The target was the tRNA 5-methylaminomethyl-2-thiouridine synthase TusA from Rickettsiella.

Target sequence: MNNRSVYNIHEDCELSGNTAKNSSTKNIYRLDARRLLCPLPVIRVQERVKQLNAGDILEVVCTDKGSLSDISAWCRVHGHHLVSSHSQQREIFMTVQVGSA

Starting nanobody, numbered sequentially along the chain: QVQLVESGGSLVQPGGSLRLSCAASGRTSSNRVEGWFRQAPGKEREFVAAIMWLLDAINYADSAKGRFTLSRDNTKNTVYLQMNSLKPDDTAVYYCAANQGASLMLFLRRPDYWGQGTQVTVSS

Predicted structure:
Amino acid sequence: MNNRSVYNIHEDCELSGNTAKNSSTKNIYRLDARRLLCPLPVIRVQERVKQLNAGDILEVVCTDKGSLSDISAWCRVHGHHLVSSHSQQREIFMTVQVGSA
Amino acid sequence: QVQLVESGGSLVQPGGSLRLSCAASGRTSSNRVEGWFRQAPGKEREFVAAIMWLLDAINYADSAKGRFTLSRDNTKNTVYLQMNSLKPDDTAVYYCAANQGASLMLFLRRPDYWGQGTQVTVSS
């Protein structure tokens, strides 16, 4: 009830080696999708989320404006939560919390 | 504008404990990231701990894990850093920091808002 979730931050290169071992720890992952055009950013998100557990957080950065709409819609269809989005200097940052499958 | 006011810094003995507070005011977002950095003399400012407010998700730097606990009080719009088992290496100015968006990635890169800092000194 008053429990806080502690999240570990992982860079893209670290994601492939560590997620299977830390079942008791929720994780925050980064996905760099800059300079990719639609539909590549949402495809990358989809591929990465398959490797994540419910409750994990995926922060995505992209530069293609259509990606916000694509990723938002994809999250709705698959039961994931788009927590926020923020644009800064032509980069779009999105925070996704992975839902229960 | 967001204003951040730190308090609680003082002189403590090694092994002691100290609780820092950061009260936020102004146009704060419930979807913000807020946390602490510190800067020791002659060193670069380094991350200590942060909370993603909406998600109630907390991240600690390796140097803080196990010894420091971050918590918040939504009704006071305040974040606390409980520091236990303090060591001389923890001596630094501690800064509260915040971003208005829910991106820890952006917060770690560069926070939008900073407090003035509070001095923590650990020595006998």

All structures and changes in binding came from computed predictions, not measurements.

## Variant 1: M105I

M105I pushed predicted binding upward. In CDR3, Met105 had packed against target Arg30, Glu59, Val61 and Phe93. Ile105 kept Arg30 and Glu59, including a backbone hydrogen bond to the latter, but exchanged the other two for Ile9 and Glu11 as the pose shifted.

Elsewhere, binder Met52, Leu55 and Leu70 gained contacts, while binder Arg109 lost both a salt bridge with target Glu91 and an unfavorable approach to Arg34. The benefit may therefore have been spread across the interface. This variant became the reference, the design against which the next mutation was judged.

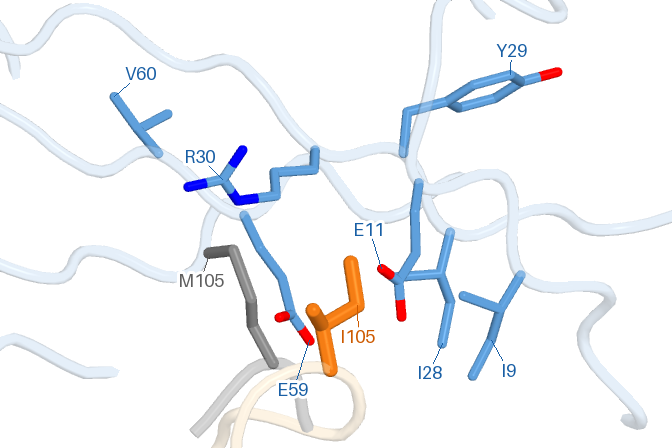
M105I near target Ile9, Glu11, Arg30 and Glu59, with the old side chain in gray, the new one in orange and target residues in blue. The close-ups each come from a single predicted structure, whose polar contacts are dashed; the text counts only contacts that most of the models share.

## Variant 2: L54K

In complex with the target, the L54K variant was predicted to bind more favorably than the reference. Leu54, in CDR2, had only grazed target Val83, and Lys54 made no persistent contact. Binder Met52 and Leu70 also lost their new contacts, so nothing at the interface explained the gain. A charged side chain may simply have suited a largely exposed position better than a hydrophobic one. L54K was carried forward.

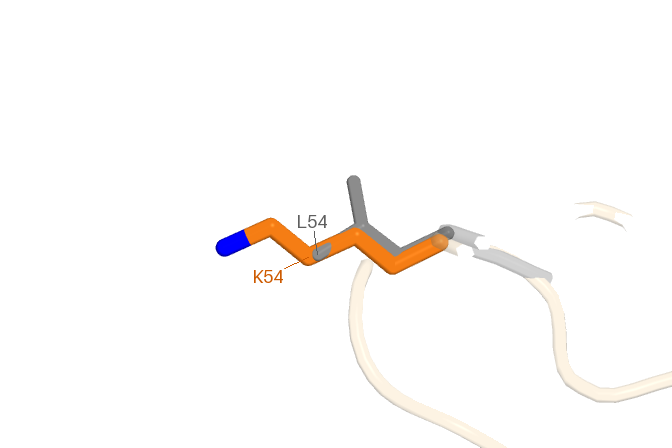
L54K, with the old binder laid onto the new pose and no target residue close enough to be drawn.

## Variant 3: I105M

Carrying I105M, which restored the original residue, the modelled complex appeared less stable than the reference. With Lys54 present, Ile105 lay against target Arg30, Glu59, Val61 and Phe93. Methionine kept all four and the backbone hydrogen bond, and added Val60 in a shifted pose. Touching more of the target was thus no advantage. The stiffer, β-branched isoleucine may have held the loop in shape better, and it was retained.

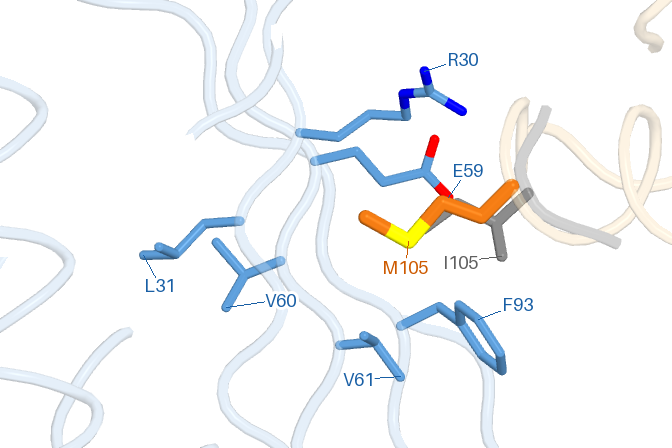
I105M beside target Arg30, Glu59, Val60, Val61 and Phe93.

## Variant 4: I58T

Under I58T, the predicted affinity moved upward. Ile58, in CDR2, had formed main-chain hydrogen bonds with target Lys26 and Ile28, much as neighboring β-strands do, and had packed against Thr25. Threonine preserved the bonds and gave up the packing. The pose shifted, and binder Asp56 gained a backbone hydrogen bond to target Ser24.

Threonine shares isoleucine's β-branching, which favors an extended backbone, but is smaller and more polar. That combination plausibly suited the edge of the interface. I58T joined the reference.

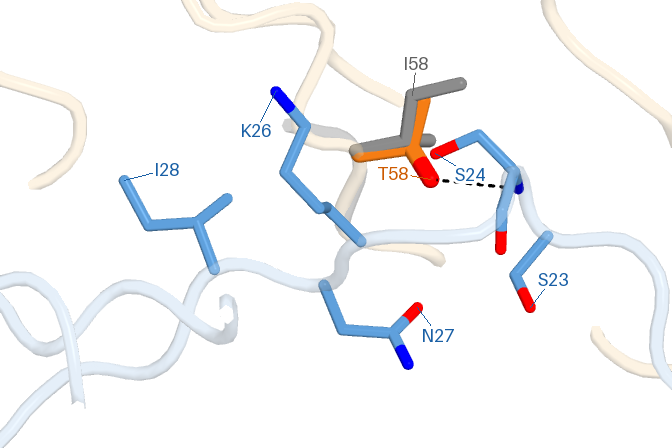
I58T near target Ser24, Lys26 and Ile28, with the old binder laid onto the new pose.

## Variant 5: T58A

In this binder, T58A sharply reduced predicted binding. Ala58 made the same main-chain bonds to target Lys26 and Ile28 as threonine, although the pose shifted, so the contacts did not account for the loss. Alanine lacks a β-branch and has a lower preference for strands, and it may have supported the pairing less well. Thr58 stayed.

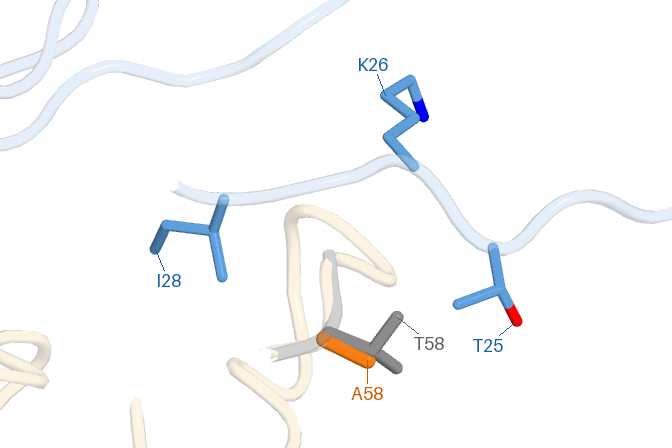
T58A near target Thr25, Lys26 and Ile28, with the old binder laid onto the new pose.

## Variant 6: K54Y

With K54Y in place, the target was predicted to be engaged far worse than by the reference. Whereas Lys54 had no lasting partner, the tyrosine ring packed on target Val83, and the binder adopted a different pose. Both leucine and tyrosine had now reached Val83 and fared worse than lysine, suggesting that this position was better left facing solvent. Lys54 was kept.

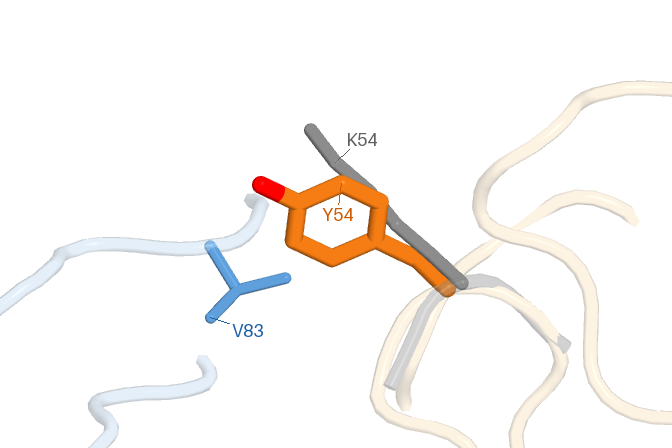
K54Y beside target Val83, with the old binder laid onto the new pose.

## Variant 7: T58M

T58M pushed predicted binding downward. The main-chain bonds from position 58 to target Lys26 and Ile28 disappeared. In a different pose, Met58 paired instead with target Ser5 and Tyr7 and packed against Arg4 and Ser5, near the N-terminus. Both residues without a β-branch had now lost to threonine, consistent with a role for branching in securing the original pairing. The mutation was discarded.

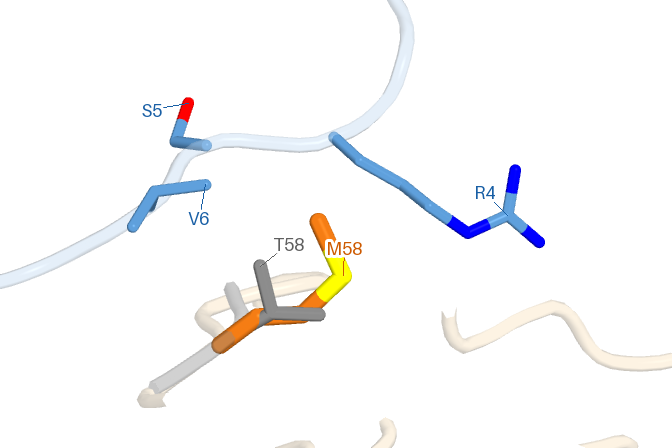
T58M near target Arg4, Ser5 and Val6, with the old binder laid onto the new pose.

## Variant 8: A57V

The A57V variant was computed to bind far less favorably than the reference. The methyl group of binder Ala57, in CDR2, had nestled among target Lys26, Ile28 and Ile57. Valine kept only Ile57 of these and met Tyr7 in a different pose. Two additional methyl groups were probably too much for a site so close to the paired backbones. Alanine was retained.

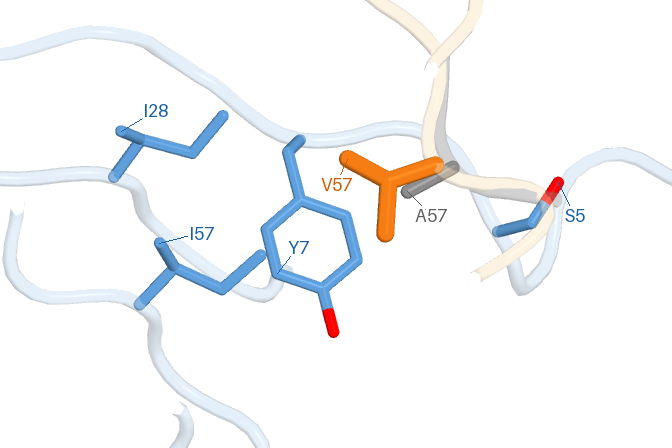
A57V among target Tyr7, Ile28 and Ile57, with the old binder laid onto the new pose.

## Variant 9: A102L

Carrying A102L, the modelled complex appeared more stable than the reference. Ala102, in CDR3, had made only marginal contact with target Thr95, whereas Leu102 formed a backbone hydrogen bond to it. As the pose shifted, binder Met52 gained packing on target Ile57 and Thr95, and binder Asn59 on target Ile28.

Because the new bond did not use the leucine side chain, the effect was probably indirect, with the larger residue seating both loops better against the target's strands. This variant became the reference.

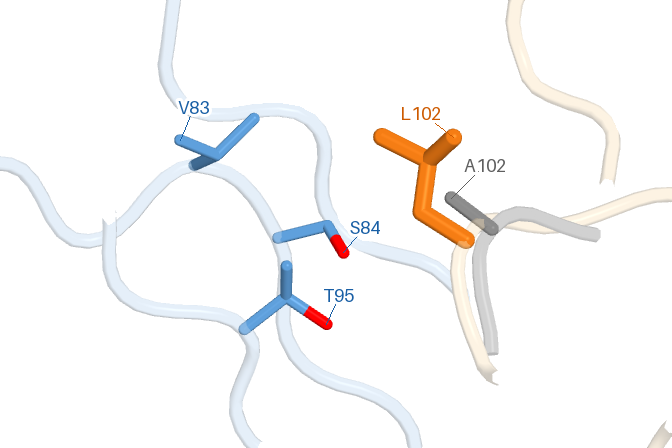
A102L near target Val83, Ser84 and Thr95, with the old binder laid onto the new pose.

## Variant 10: M52L

Under M52L, the predicted affinity moved steeply downward. Met52, in CDR2, had spanned target Ile28, Ile57 and Thr95. Leucine reached only Ile28, and in the shifted pose binder Asn59 lost its packing on that residue. Although the two side chains are similarly hydrophobic, the longer, flexible methionine seemed better able to stretch across this patch. Met52 stayed.

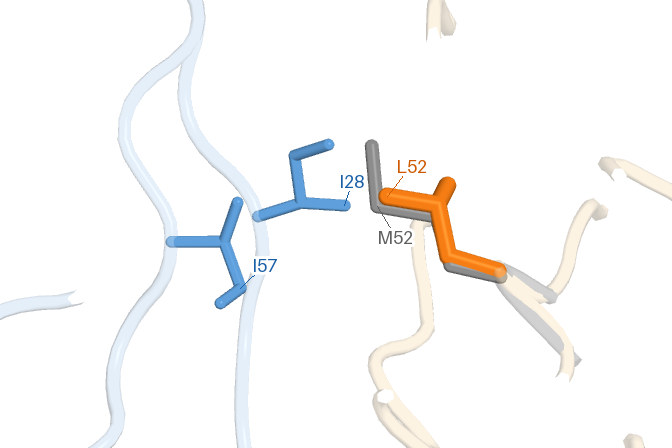
M52L beside target Ile28 and Ile57, with the old binder laid onto the new pose.

## Variant 11: S103W

In this binder, S103W greatly reduced predicted binding. Ser103, in CDR3, had hydrogen-bonded to target Glu59. Tryptophan gave up that bond, packing instead on target His86 and Phe93 and hydrogen-bonding to Thr95. The pose shifted, and binder Arg109 lost its packing on Phe93. The new aromatic contacts apparently could not replace a small hydroxyl well placed beside a carboxylate. The mutation was dropped.

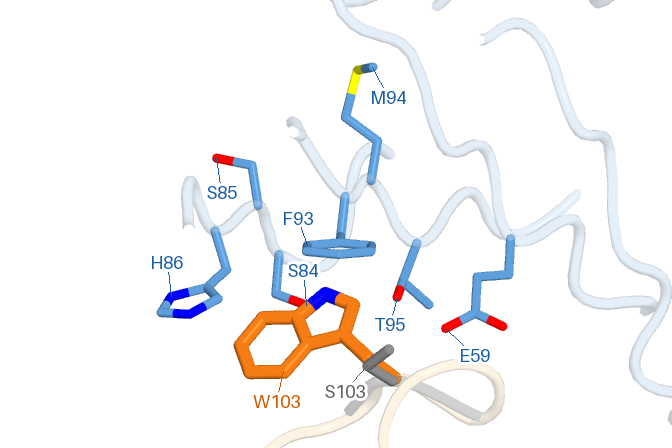
S103W among target Glu59, His86, Phe93 and Thr95, with the old binder laid onto the new pose.

## Variant 12: D56R

With D56R in place, the target was predicted to be engaged about as well as by the reference. In CDR2, both Asp56 and Arg56 merely brushed target Lys26. Reversing a charge near a lysine might have been expected to matter, but the contact was evidently too slight. With no gain, Asp56 was kept.

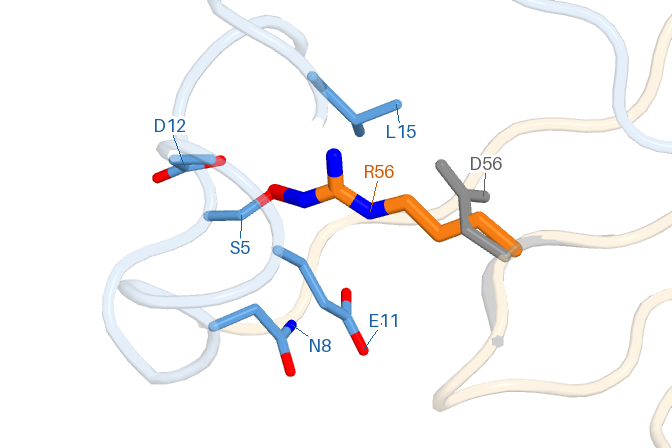
D56R with target Ser5, Asn8, Glu11 and Asp12, with the old binder laid onto the new pose.

## Variant 13: A57M

A57M pushed predicted binding far downward. Methionine kept alanine's contacts with target Lys26, Ile28 and Ile57 and added Asn27, but the pose shifted at its neighbors' expense. Binder Met52 lost target Thr95, and binder Leu55 lost both its backbone hydrogen bond to Lys26 and its packing on Val83. Since branched and flexible replacements had both fared badly, size was the likely limit. Ala57 remained.

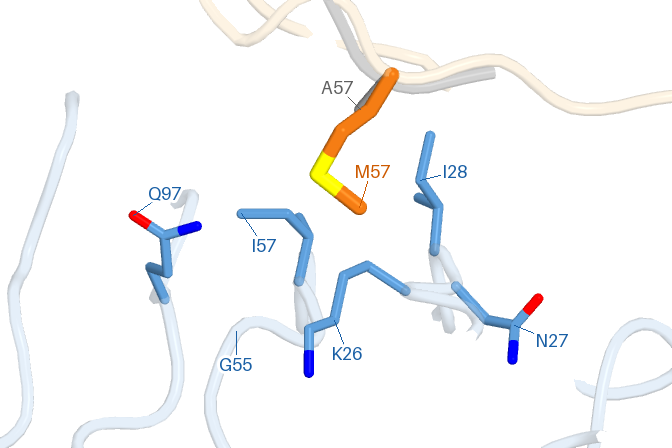
A57M among target Lys26, Asn27, Ile28 and Ile57, with the old binder laid onto the new pose.

## Variant 14: N31F

The N31F variant was predicted to bind about as favorably as the reference. Asn31, in CDR1, had packed on target Ile9, and phenylalanine did the same without finding another partner. The equivalence of a polar amide and an aromatic ring suggested a peripheral, undemanding contact. The reference was unchanged.

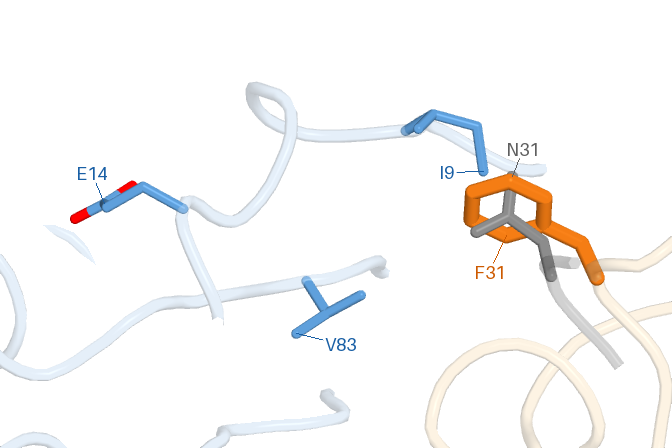
N31F near target Ile9, Glu14 and Val83.

## Variant 15: I105H

Carrying I105H, the modelled complex appeared less stable than the reference. Histidine kept isoleucine's packing on target Arg30, Glu59, Val61 and Phe93, along with the backbone hydrogen bond, but binder Arg109 lost contact with Phe93. A flat, polar ring was probably a poorer match for the valine and phenylalanine. Isoleucine, now preferred over both methionine and histidine, was retained.

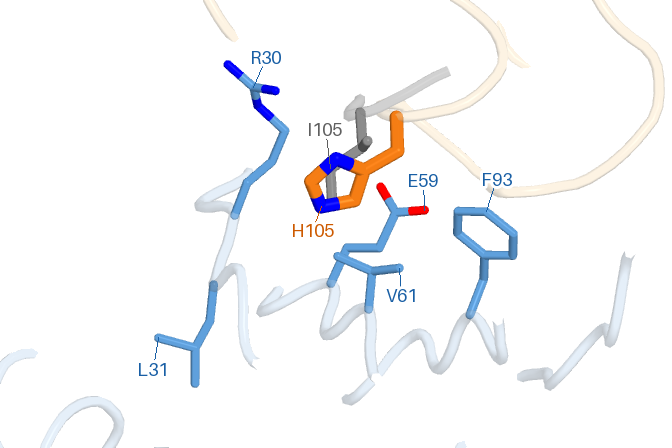
I105H beside target Arg30, Glu59, Val61 and Phe93.

## Variant 16: L102T

Under L102T, the predicted affinity fell sharply. The backbone hydrogen bond from Leu102 to target Thr95 gave way to a hydrogen bond between Thr102 and target Ser84, and binder Arg109 again lost Phe93. Neither alanine nor threonine had supported the bond to Thr95, which suggested that leucine's bulk helped position the loop. Leu102 stayed.

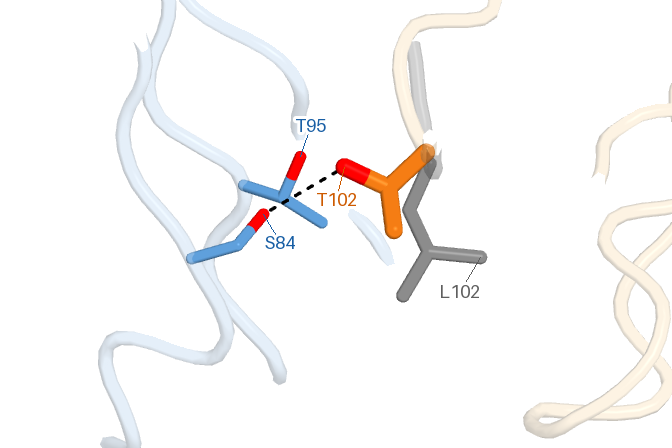
L102T near target Ser84 and Thr95, with the old binder laid onto the new pose.

## The final design and the target's preferences

The best design was variant 9, which combined L54K, I58T, A102L and M105I. It was predicted to bind far better than the starting nanobody, with a confidently modelled interface.

Final sequence: QVQLVESGGSLVQPGGSLRLSCAASGRTSSNRVEGWFRQAPGKEREFVAAIMWKLDATNYADSAKGRFTLSRDNTKNTVYLQMNSLKPDDTAVYYCAANQGLSLILFLRRPDYWGQGTQVTVSS

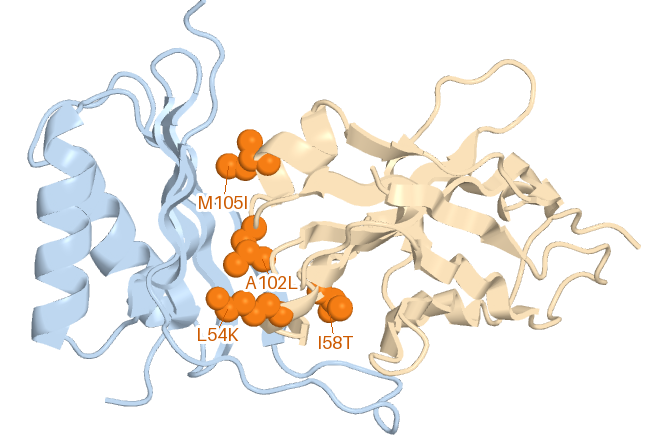
The whole final complex, with the target in pale blue, the binder in pale orange and the side chains that differ from the start as orange spheres.

The predictions favored a binder anchored at two places on the target's strands. In CDR2, position 58 paired with the main chain of target Lys26 and Ile28 and did best as a small, β-branched threonine. Position 57 needed the compactness of alanine, and position 52 the reach of methionine across target Ile28, Ile57 and Thr95.

In CDR3, the hydroxyl of Ser103 and the backbones of Leu104 and Ile105 converged on target Glu59. A branched aliphatic residue was favored at 105, against target Val61 and Phe93, and leucine at 102, beside target Thr95. Binder Leu55, Asn59, Leu104, Leu106, Leu108 and Arg109 added contacts, including a restored salt bridge from Arg109 to target Glu91, but were never varied.

Binder positions 31 and 56 tolerated the replacements tried, and position 54 did best as a lysine clear of the target. The predictions argued against extra bulk at 57 or 103, unbranched residues at 58, small residues at 102, leucine at 52 and an aromatic ring at 54. New contacts generally did not pay when they disturbed the strand pairing, the packing around it or the hydrogen bonds to target Glu59.